Mutating a nanobody against a Metabacillus PilN domain protein

The target is a PilN domain-containing protein from Metabacillus, possibly just one domain of it: MQWSEEYPVDFVPLLNELTKQLPEKGYFYQMDYLDSSSLELIVQFESSSETAYYLKRLKESNLLEEVKLLTVETVPIDVAKEDSVPRYLAGYKLLIDRAALKAFGEEDSEE

The starting binder is a nanobody of 113 residues: DVQLQASGGGSVQAGGSLRLSCVASQNFSRNANLGWYRQVPGSQRERVALIFNGRTGYAGSVEGRFTISRDNAKNSIYLQMNNLKPEDSAVYYCRAKDGTAYWGQGTQVTVSS

Predicted complex (target, then binder):
């Protein structure tokens, strides 16, 4: 297989891995494809320690070349809501290994 | 704590062949991201070959001439380089990522015309 920045790649396997690594109460707030190899995530967590655990799990992915935690912001508690809890929005930048992702997707299709 | 030892570099005439070897201190999983990279002084390190989940990939400049392979019994990664050109001259590094990324020390390849 020859690689280039322009060849199509199925991102579903990566999205599945990103979702698998989420803690129980975490969810994707925003997901932006910045270019063919870059993804920006904003993820909501119920604890600040989860932002660091997610970073560690992402850095261990064999489908990602680089992961950076760019921002962590707290969401103010809405005192007017009875069940409001503190939340954290963490922004991550992911550099994708597109050749590995393409190879991973071909493995899945053989099953 | 994984160590990679690269070897097999040397000098060769254009059109010649070399085989690079990279021996790891332990096995890697099947889905480890294994590759060979090269760097010319003053340039960024570039990947020339990948093996991942039993599948291989190559940079366009080397496809058809280079072959990456893996021998799990020997904890080794190989790069067979055929029909070498002067522009293939570089320091070649093996890399293995299996959660954590590890690099070999590099081996010099010099191709003379």
């Amino acid at each position: 297989m020859q690689w280039s920045e322009e060849y199509p790649v199925d991102f579903v396997p990566l999205l599945n891995e990103l979702t698998k690594q989420l803690p129980e109460k975490g969810y994707f707030y925003q997901m932006d494809y910045l270019d063919s190899s870059s993804l920006e995530l904003i993820v909501q967590f119920e604890s600040s320690s989860e932002t660091a655990y997610y970073l560690k799990r992402l850095k261990e992915s064999n489908l990602l070349e680089e992961v950076k935690l760019l921002t962590v912001e707290t969401v103010p508690i809405d005192v007017a809501k009875e069940d409001s809890v503190p939340r954290y929005l963490a922004g991550y930048k992911l550099l994708i290994d597109r050749a590995a992702l393409k190879a991973f997707g071909e493995e899945d299709s053989e099953e | 704590d994984v160590q990679l030892q690269a070897s097999g570099g040397g000098s060769v005439q254009a059109g010649g062949s070399l085989r690079l070897s990279c021996v790891a201190s332990q096995n890697f999983s099947r889905n480890a991201n294994l590759g060979w990279y090269r760097q010319v002084p003053g340039s960024q390190r570039e990947r020339v070959a990948l093996i991942f989940n039993g599948r291989t990939g190559y940079a366009g400049s080397v496809e058809g001439r280079f072959t990456i392979s893996r021998d799990n019994a020997k904890n080794s990664i190989y790069l067979q380089m055929n029909n070498l050109k002067p522009e293939d001259s570089a320091v070649y590094y093996c890399r293995a990522k299996d959660g954590t990324a590890y690099w070999g020390q590099g081996t010099q390849v010099t191709v003379s015309s």

The site combines the target's loop around N62 with D97 and a largely nonpolar helical patch made of A99, A100, A103 and F104. The binder's CDR1 and CDR3 meet the loop, while CDR2 covers the helix and reaches the target's N-terminus. Residues are numbered sequentially along each chain, without an antibody numbering scheme, and every mutation is in the binder.

Nothing here is measured: the structures are predictions, and each mutation's effect is inferred from a computed assessment of the interface. The running best begins as the starting sequence.

What does N33I/N53D, spanning CDR1 and CDR2, do? It is computed to be strongly unfavorable, and the model cannot place this candidate reliably. The binder's N33 hydrogen-bonds to target D97 and the backbone of target N62, which an isoleucine side chain cannot do. N53 only grazes target F104 and E107, but aspartate would bring a negative charge near that glutamate. Either mutation could be responsible.

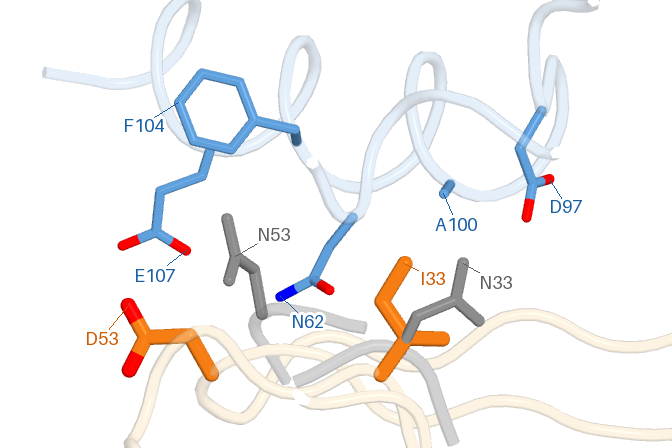
N33I/N53D near target N62, D97, F104 and E107, with old side chains in gray, new ones in orange and target residues in blue. Only one of the repeated predictions is pictured each time, with dashes for its possible hydrogen bonds; some don't hold up in repeat predictions, and the text doesn't count them.

How does N31V/K97R fare? Predicted affinity is much lower, and the binding geometry becomes uncertain. In the running best, N31 of CDR1 bonds through its backbone to target N62, and K97 of CDR3 hydrogen-bonds to the backbone of target K59, S61 and L64. Arginine keeps the charge but has a broader, flatter tip that may fit differently, though this pair cannot establish that.

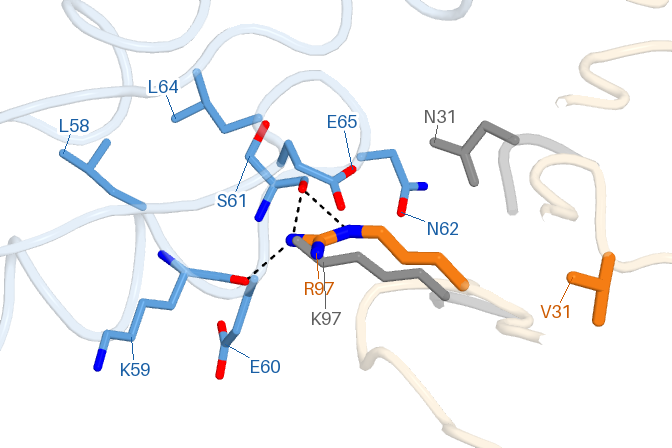
N31V/K97R beside the target segment from L58 to E65.

What about Y58F/A59Y in CDR2? The calculation heavily disfavors it and settles on no trustworthy complex. The binder's Y58 pairs backbone to backbone with target M1 and W3, and its A59 rests against W3. One mutation removes a hydroxyl and the other adds a whole ring, with their effects entangled here.

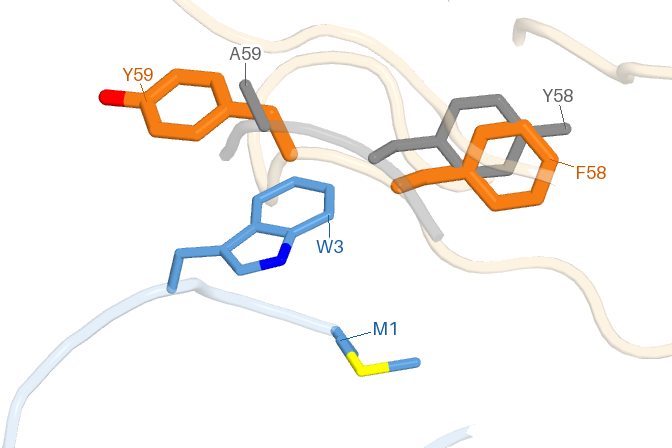
Y58F/A59Y with target M1 and W3.

What happens with G99H in CDR3? Predicted affinity is lower. Histidine keeps the glycine's backbone hydrogen bond to target N62, while elsewhere the binder's R55 stops packing against target E106. Glycine may give the loop useful freedom, but the local contacts do not explain the decline.

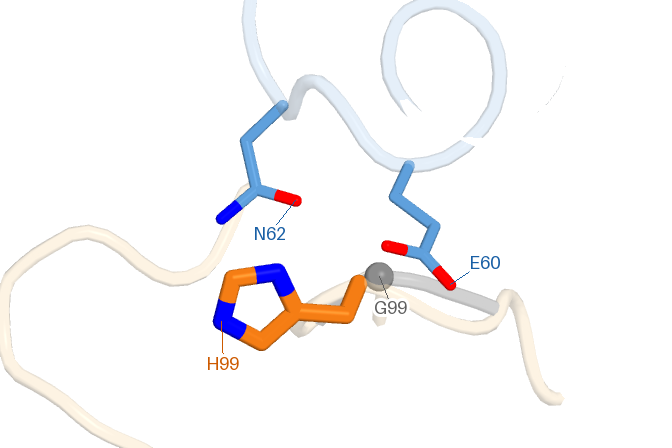
G99H next to target E60 and N62.

What does N31V do alone? It is computed to be very unfavorable, again without a dependable pose. Valine could in principle keep the backbone bond to target N62, so the cause may be its branched, nonpolar side chain disturbing CDR1. This mutation is enough to account for the earlier N31V/K97R result, leaving the effect of K97R unknown.

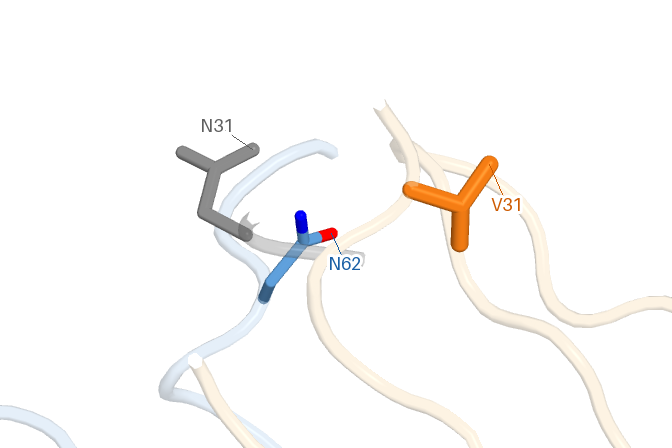
N31V, laid onto the earlier design's pose, with target N62.

And Y58F by itself? The calculation is essentially indifferent, so the running best stands. Both backbone pairings with target M1 and W3 survive, as expected for bonds that never use the hydroxyl. That points to A59Y, or its combination with Y58F, as the problem in the earlier pair.

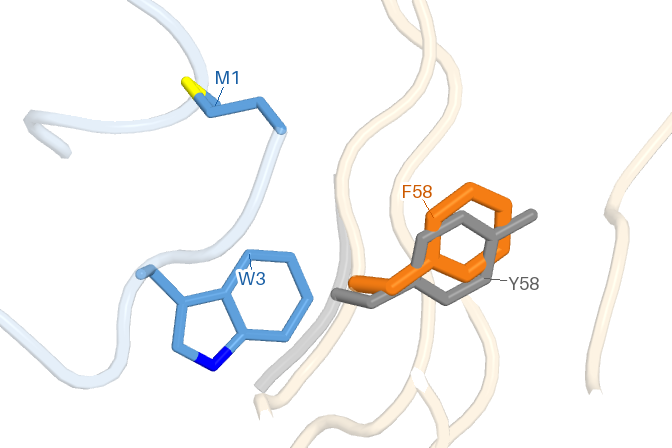
Y58F alongside target M1 and W3.

Does Y58S, which removes the ring altogether, make a difference? Predicted affinity is about the same, and tyrosine stays. Serine makes the same backbone bonds to target M1 and W3, although the binder's E63 no longer lies against target Q2. Position 58 appears to contribute mainly through its backbone.

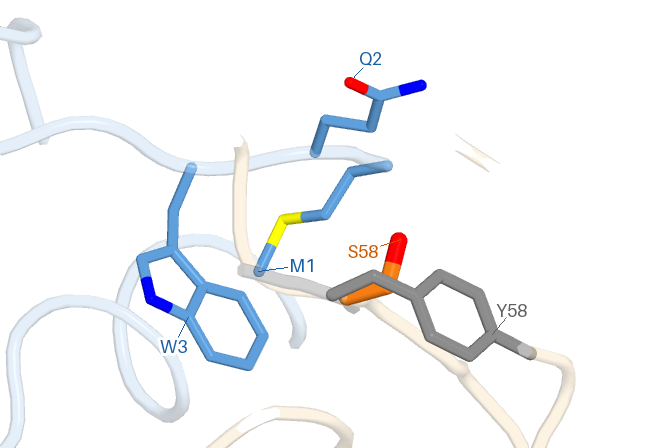
Y58S with target M1, Q2 and W3.

How does A32Y/G99H compare? It is strongly disfavored by the calculation, which yields no convincing arrangement of the two proteins. The binder's A32 in CDR1 just brushes target N62, the residue that its G99 also bonds to. The drop exceeds that of G99H alone, suggesting that tyrosine adds a cost, perhaps by crowding this loop.

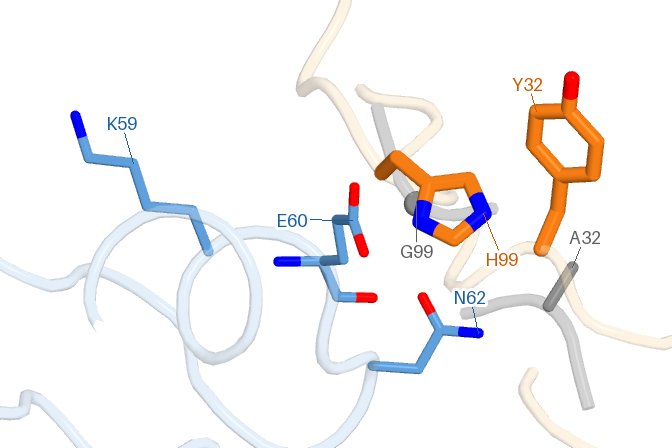
A32Y/G99H around target K59, E60 and N62.

What comes of N33Q/L50Y? Predicted affinity falls sharply, and the pose is unreliable. Glutamine retains the amide with which N33 bonds to target N62 and D97, but holds it one carbon farther out. Tyrosine needs more room than L50, a CDR2 residue nestled against target W3, A99 and A100. Both are plausible misfits, and this candidate does not separate them.

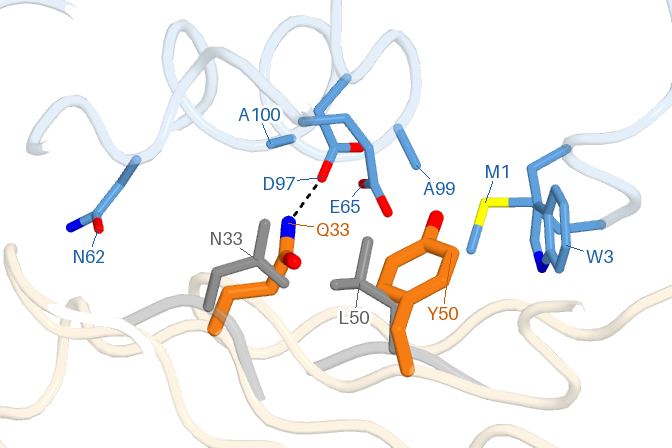
N33Q/L50Y among target W3, N62, D97, A99 and A100.

What is the effect of F52I/A59W in CDR2? It is computed to be favorable and becomes the running best. The binder's F52 lay across target N62, L63, A100, A103 and F104, whereas isoleucine concentrates on A100 and A103. Tryptophan at 59 keeps the contact with target W3 and extends to target A99.

The surroundings shift too. The binder's N53 now packs against target F104 and its D98 hydrogen-bonds to target N62, while its R47 and L50 leave W3 and its Y58 loses the bond to M1. The nanobody may be settling more comfortably on the nonpolar helix, though neither mutation can take the credit alone. Bulk at 59 is evidently acceptable in this setting, so size is an incomplete explanation for Y58F/A59Y.

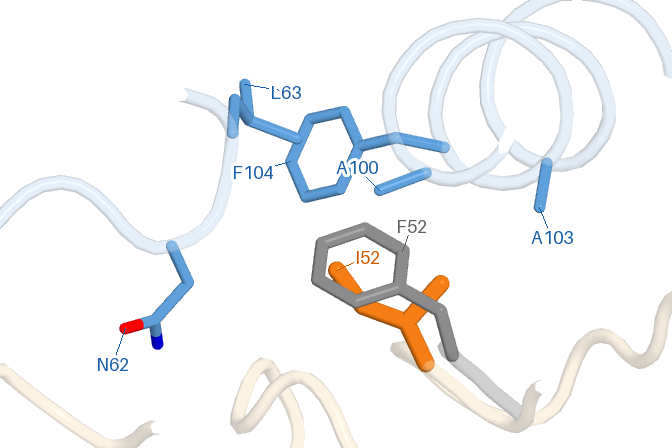
F52I with target N62, L63, A100, A103 and F104.

With those two mutations carried forward, what does A32L/N33L do? Predicted affinity is far lower, with no well-defined complex. Leucine at 33 is close to asparagine in size but cannot supply its side-chain hydrogen bonds to target N62 and D97, and leucine at 32 adds bulk near N62. Every candidate altering N33 fares badly, although each carries a second mutation.

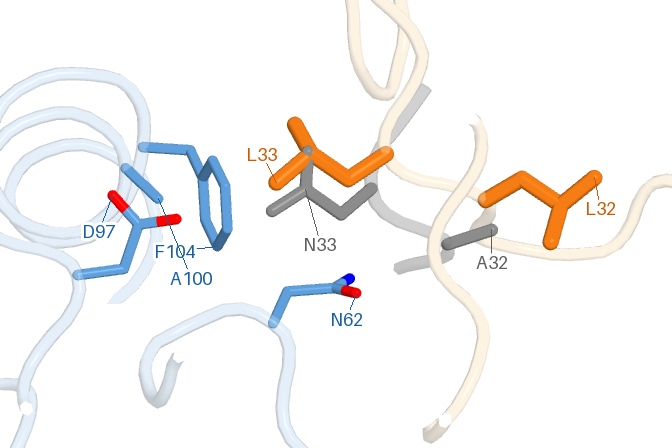
A32L/N33L near target N62, D97, A100 and F104.

How is N53R in CDR2 received? The calculation disfavors it by a wide margin. Arginine keeps asparagine's contact with target F104 and adds a hydrogen bond to that residue's backbone, while the binder's R55 regains a salt bridge to target E106 that it had in the starting design. These contacts do not explain the result, and they show that extra bonds need not raise predicted affinity.

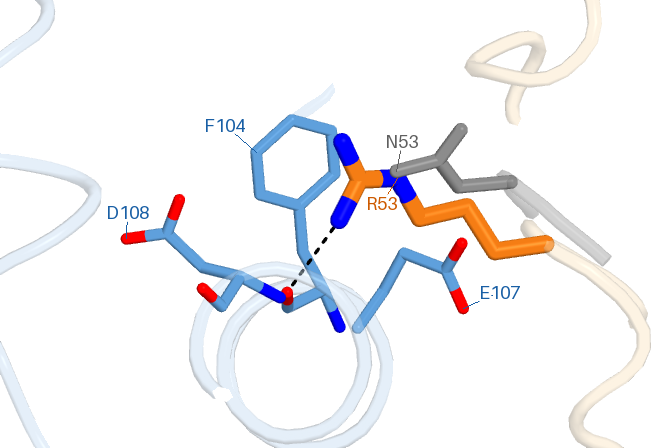
N53R beside target F104, E107 and D108.

What about R55N, two residues along? Predicted affinity is higher, and the mutation joins the running best. Arginine lay along target A103, E106 and E107, bonding to the backbone of both glutamates. Asparagine still touches A103 and E106, and now bonds to the backbone of those two. A short amide may suit the exposed backbone at the helix end better than a long, flexible side chain, even with acidic residues nearby.

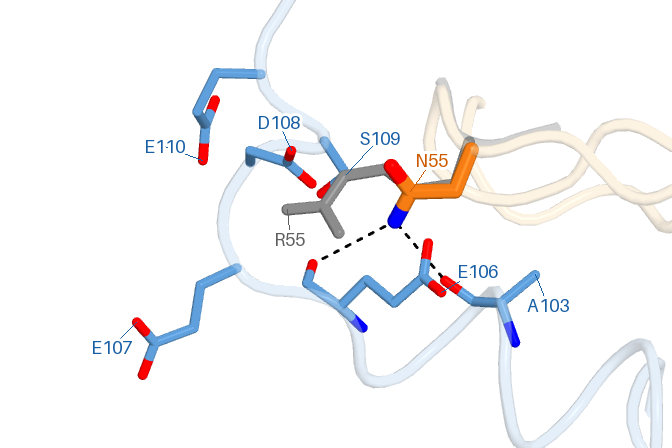
R55N with target A103 and the segment from E106 to E110.

Where does I52T/T56G lead? It is computed to be highly unfavorable. Threonine touches the same target residues that isoleucine now does, A100, A103 and F104, and position 56 has no consistent target contact before or after. The contacts offer no explanation, but a hydroxyl may sit poorly on this nonpolar patch, or glycine may loosen CDR2.

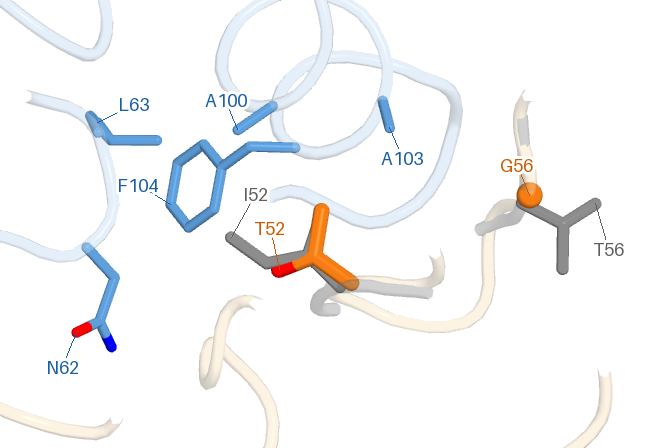
I52T/T56G with target residues including A100, A103 and F104.

Does A101E in CDR3 matter? Predicted affinity is practically unchanged, and the mutation is not kept. Neither alanine nor glutamate makes a persistent contact with the target, which probably explains why the added charge is tolerated.

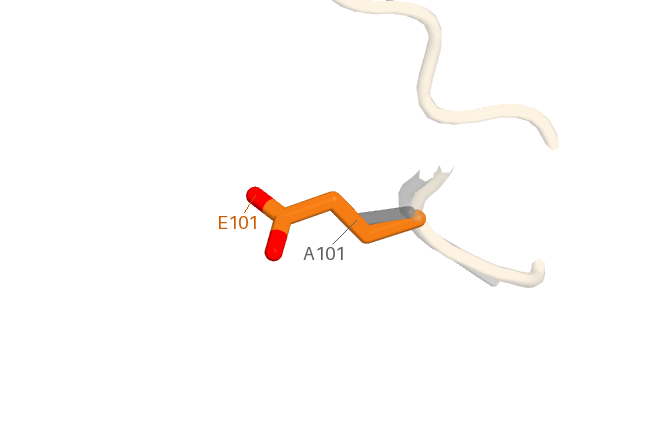
A101E, with no target residue close enough to be drawn.

How does I52V/G54H turn out? The calculation disfavors it. Valine still meets target A100, A103 and F104, while histidine loses the glycine's faint touch on target S109. The binder's L50 gains a contact with target A100, but its N33 and N53 stop packing against N62 and F104 respectively, and its N55 loses the bond to E106. The smaller side chain at 52 or the loss of glycine's flexibility could be shifting CDR2.

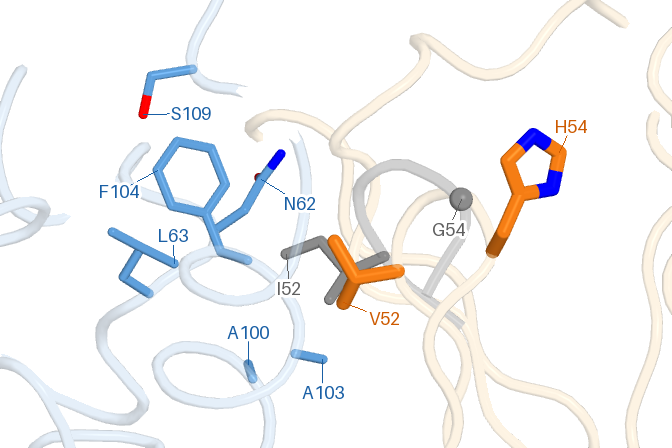
I52V/G54H near target A100, A103, F104 and S109.

The best design overall carries F52I/R55N/A59W, with a confidently modelled interface and a predicted affinity far above that of the start: DVQLQASGGGSVQAGGSLRLSCVASQNFSRNANLGWYRQVPGSQRERVALIINGNTGYWGSVEGRFTISRDNAKNSIYLQMNNLKPEDSAVYYCRAKDGTAYWGQGTQVTVSS

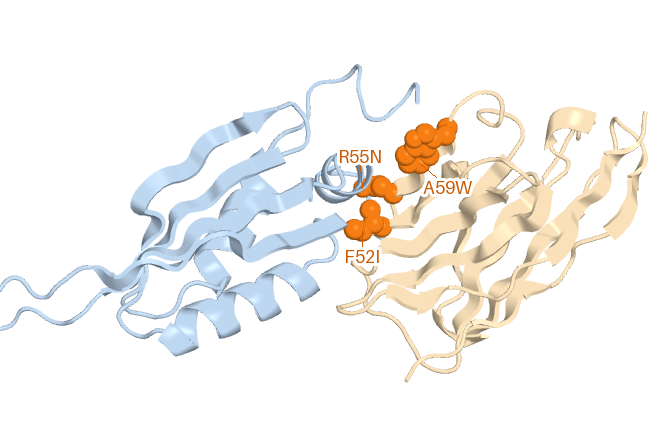
The whole final complex, with the target in pale blue, the binder in pale orange and the side chains that differ from the start as orange spheres.

For this target, the predictions favor a polar network around the N62 loop next to nonpolar packing on the helix. The binder's N31, N33, D98 and G99 all hydrogen-bond to target N62, its K97 bonds to the backbone of target K59, S61 and L64, and its N33 and R47 hold target D97. Single mutations support keeping asparagine at 31 and glycine at 99. The case for N33, K97 and a small residue at 32 rests on contacts and paired mutations.

On the helix, the favored binder sets I52 against target A100, A103 and F104, with L50 and W59 against target A99, though I52 and W59 are only tested together. Short, neutral amides are preferred over arginine at 53 and 55, where they reach the target's backbone. Positions 58 and 101 tolerate the substitutions tried. The calculations argue against crowding the N62 loop, replacing its polar partners with hydrophobic residues, shrinking I52 while also altering the neighboring loop, or assuming that the target's acidic tail calls for positive charge.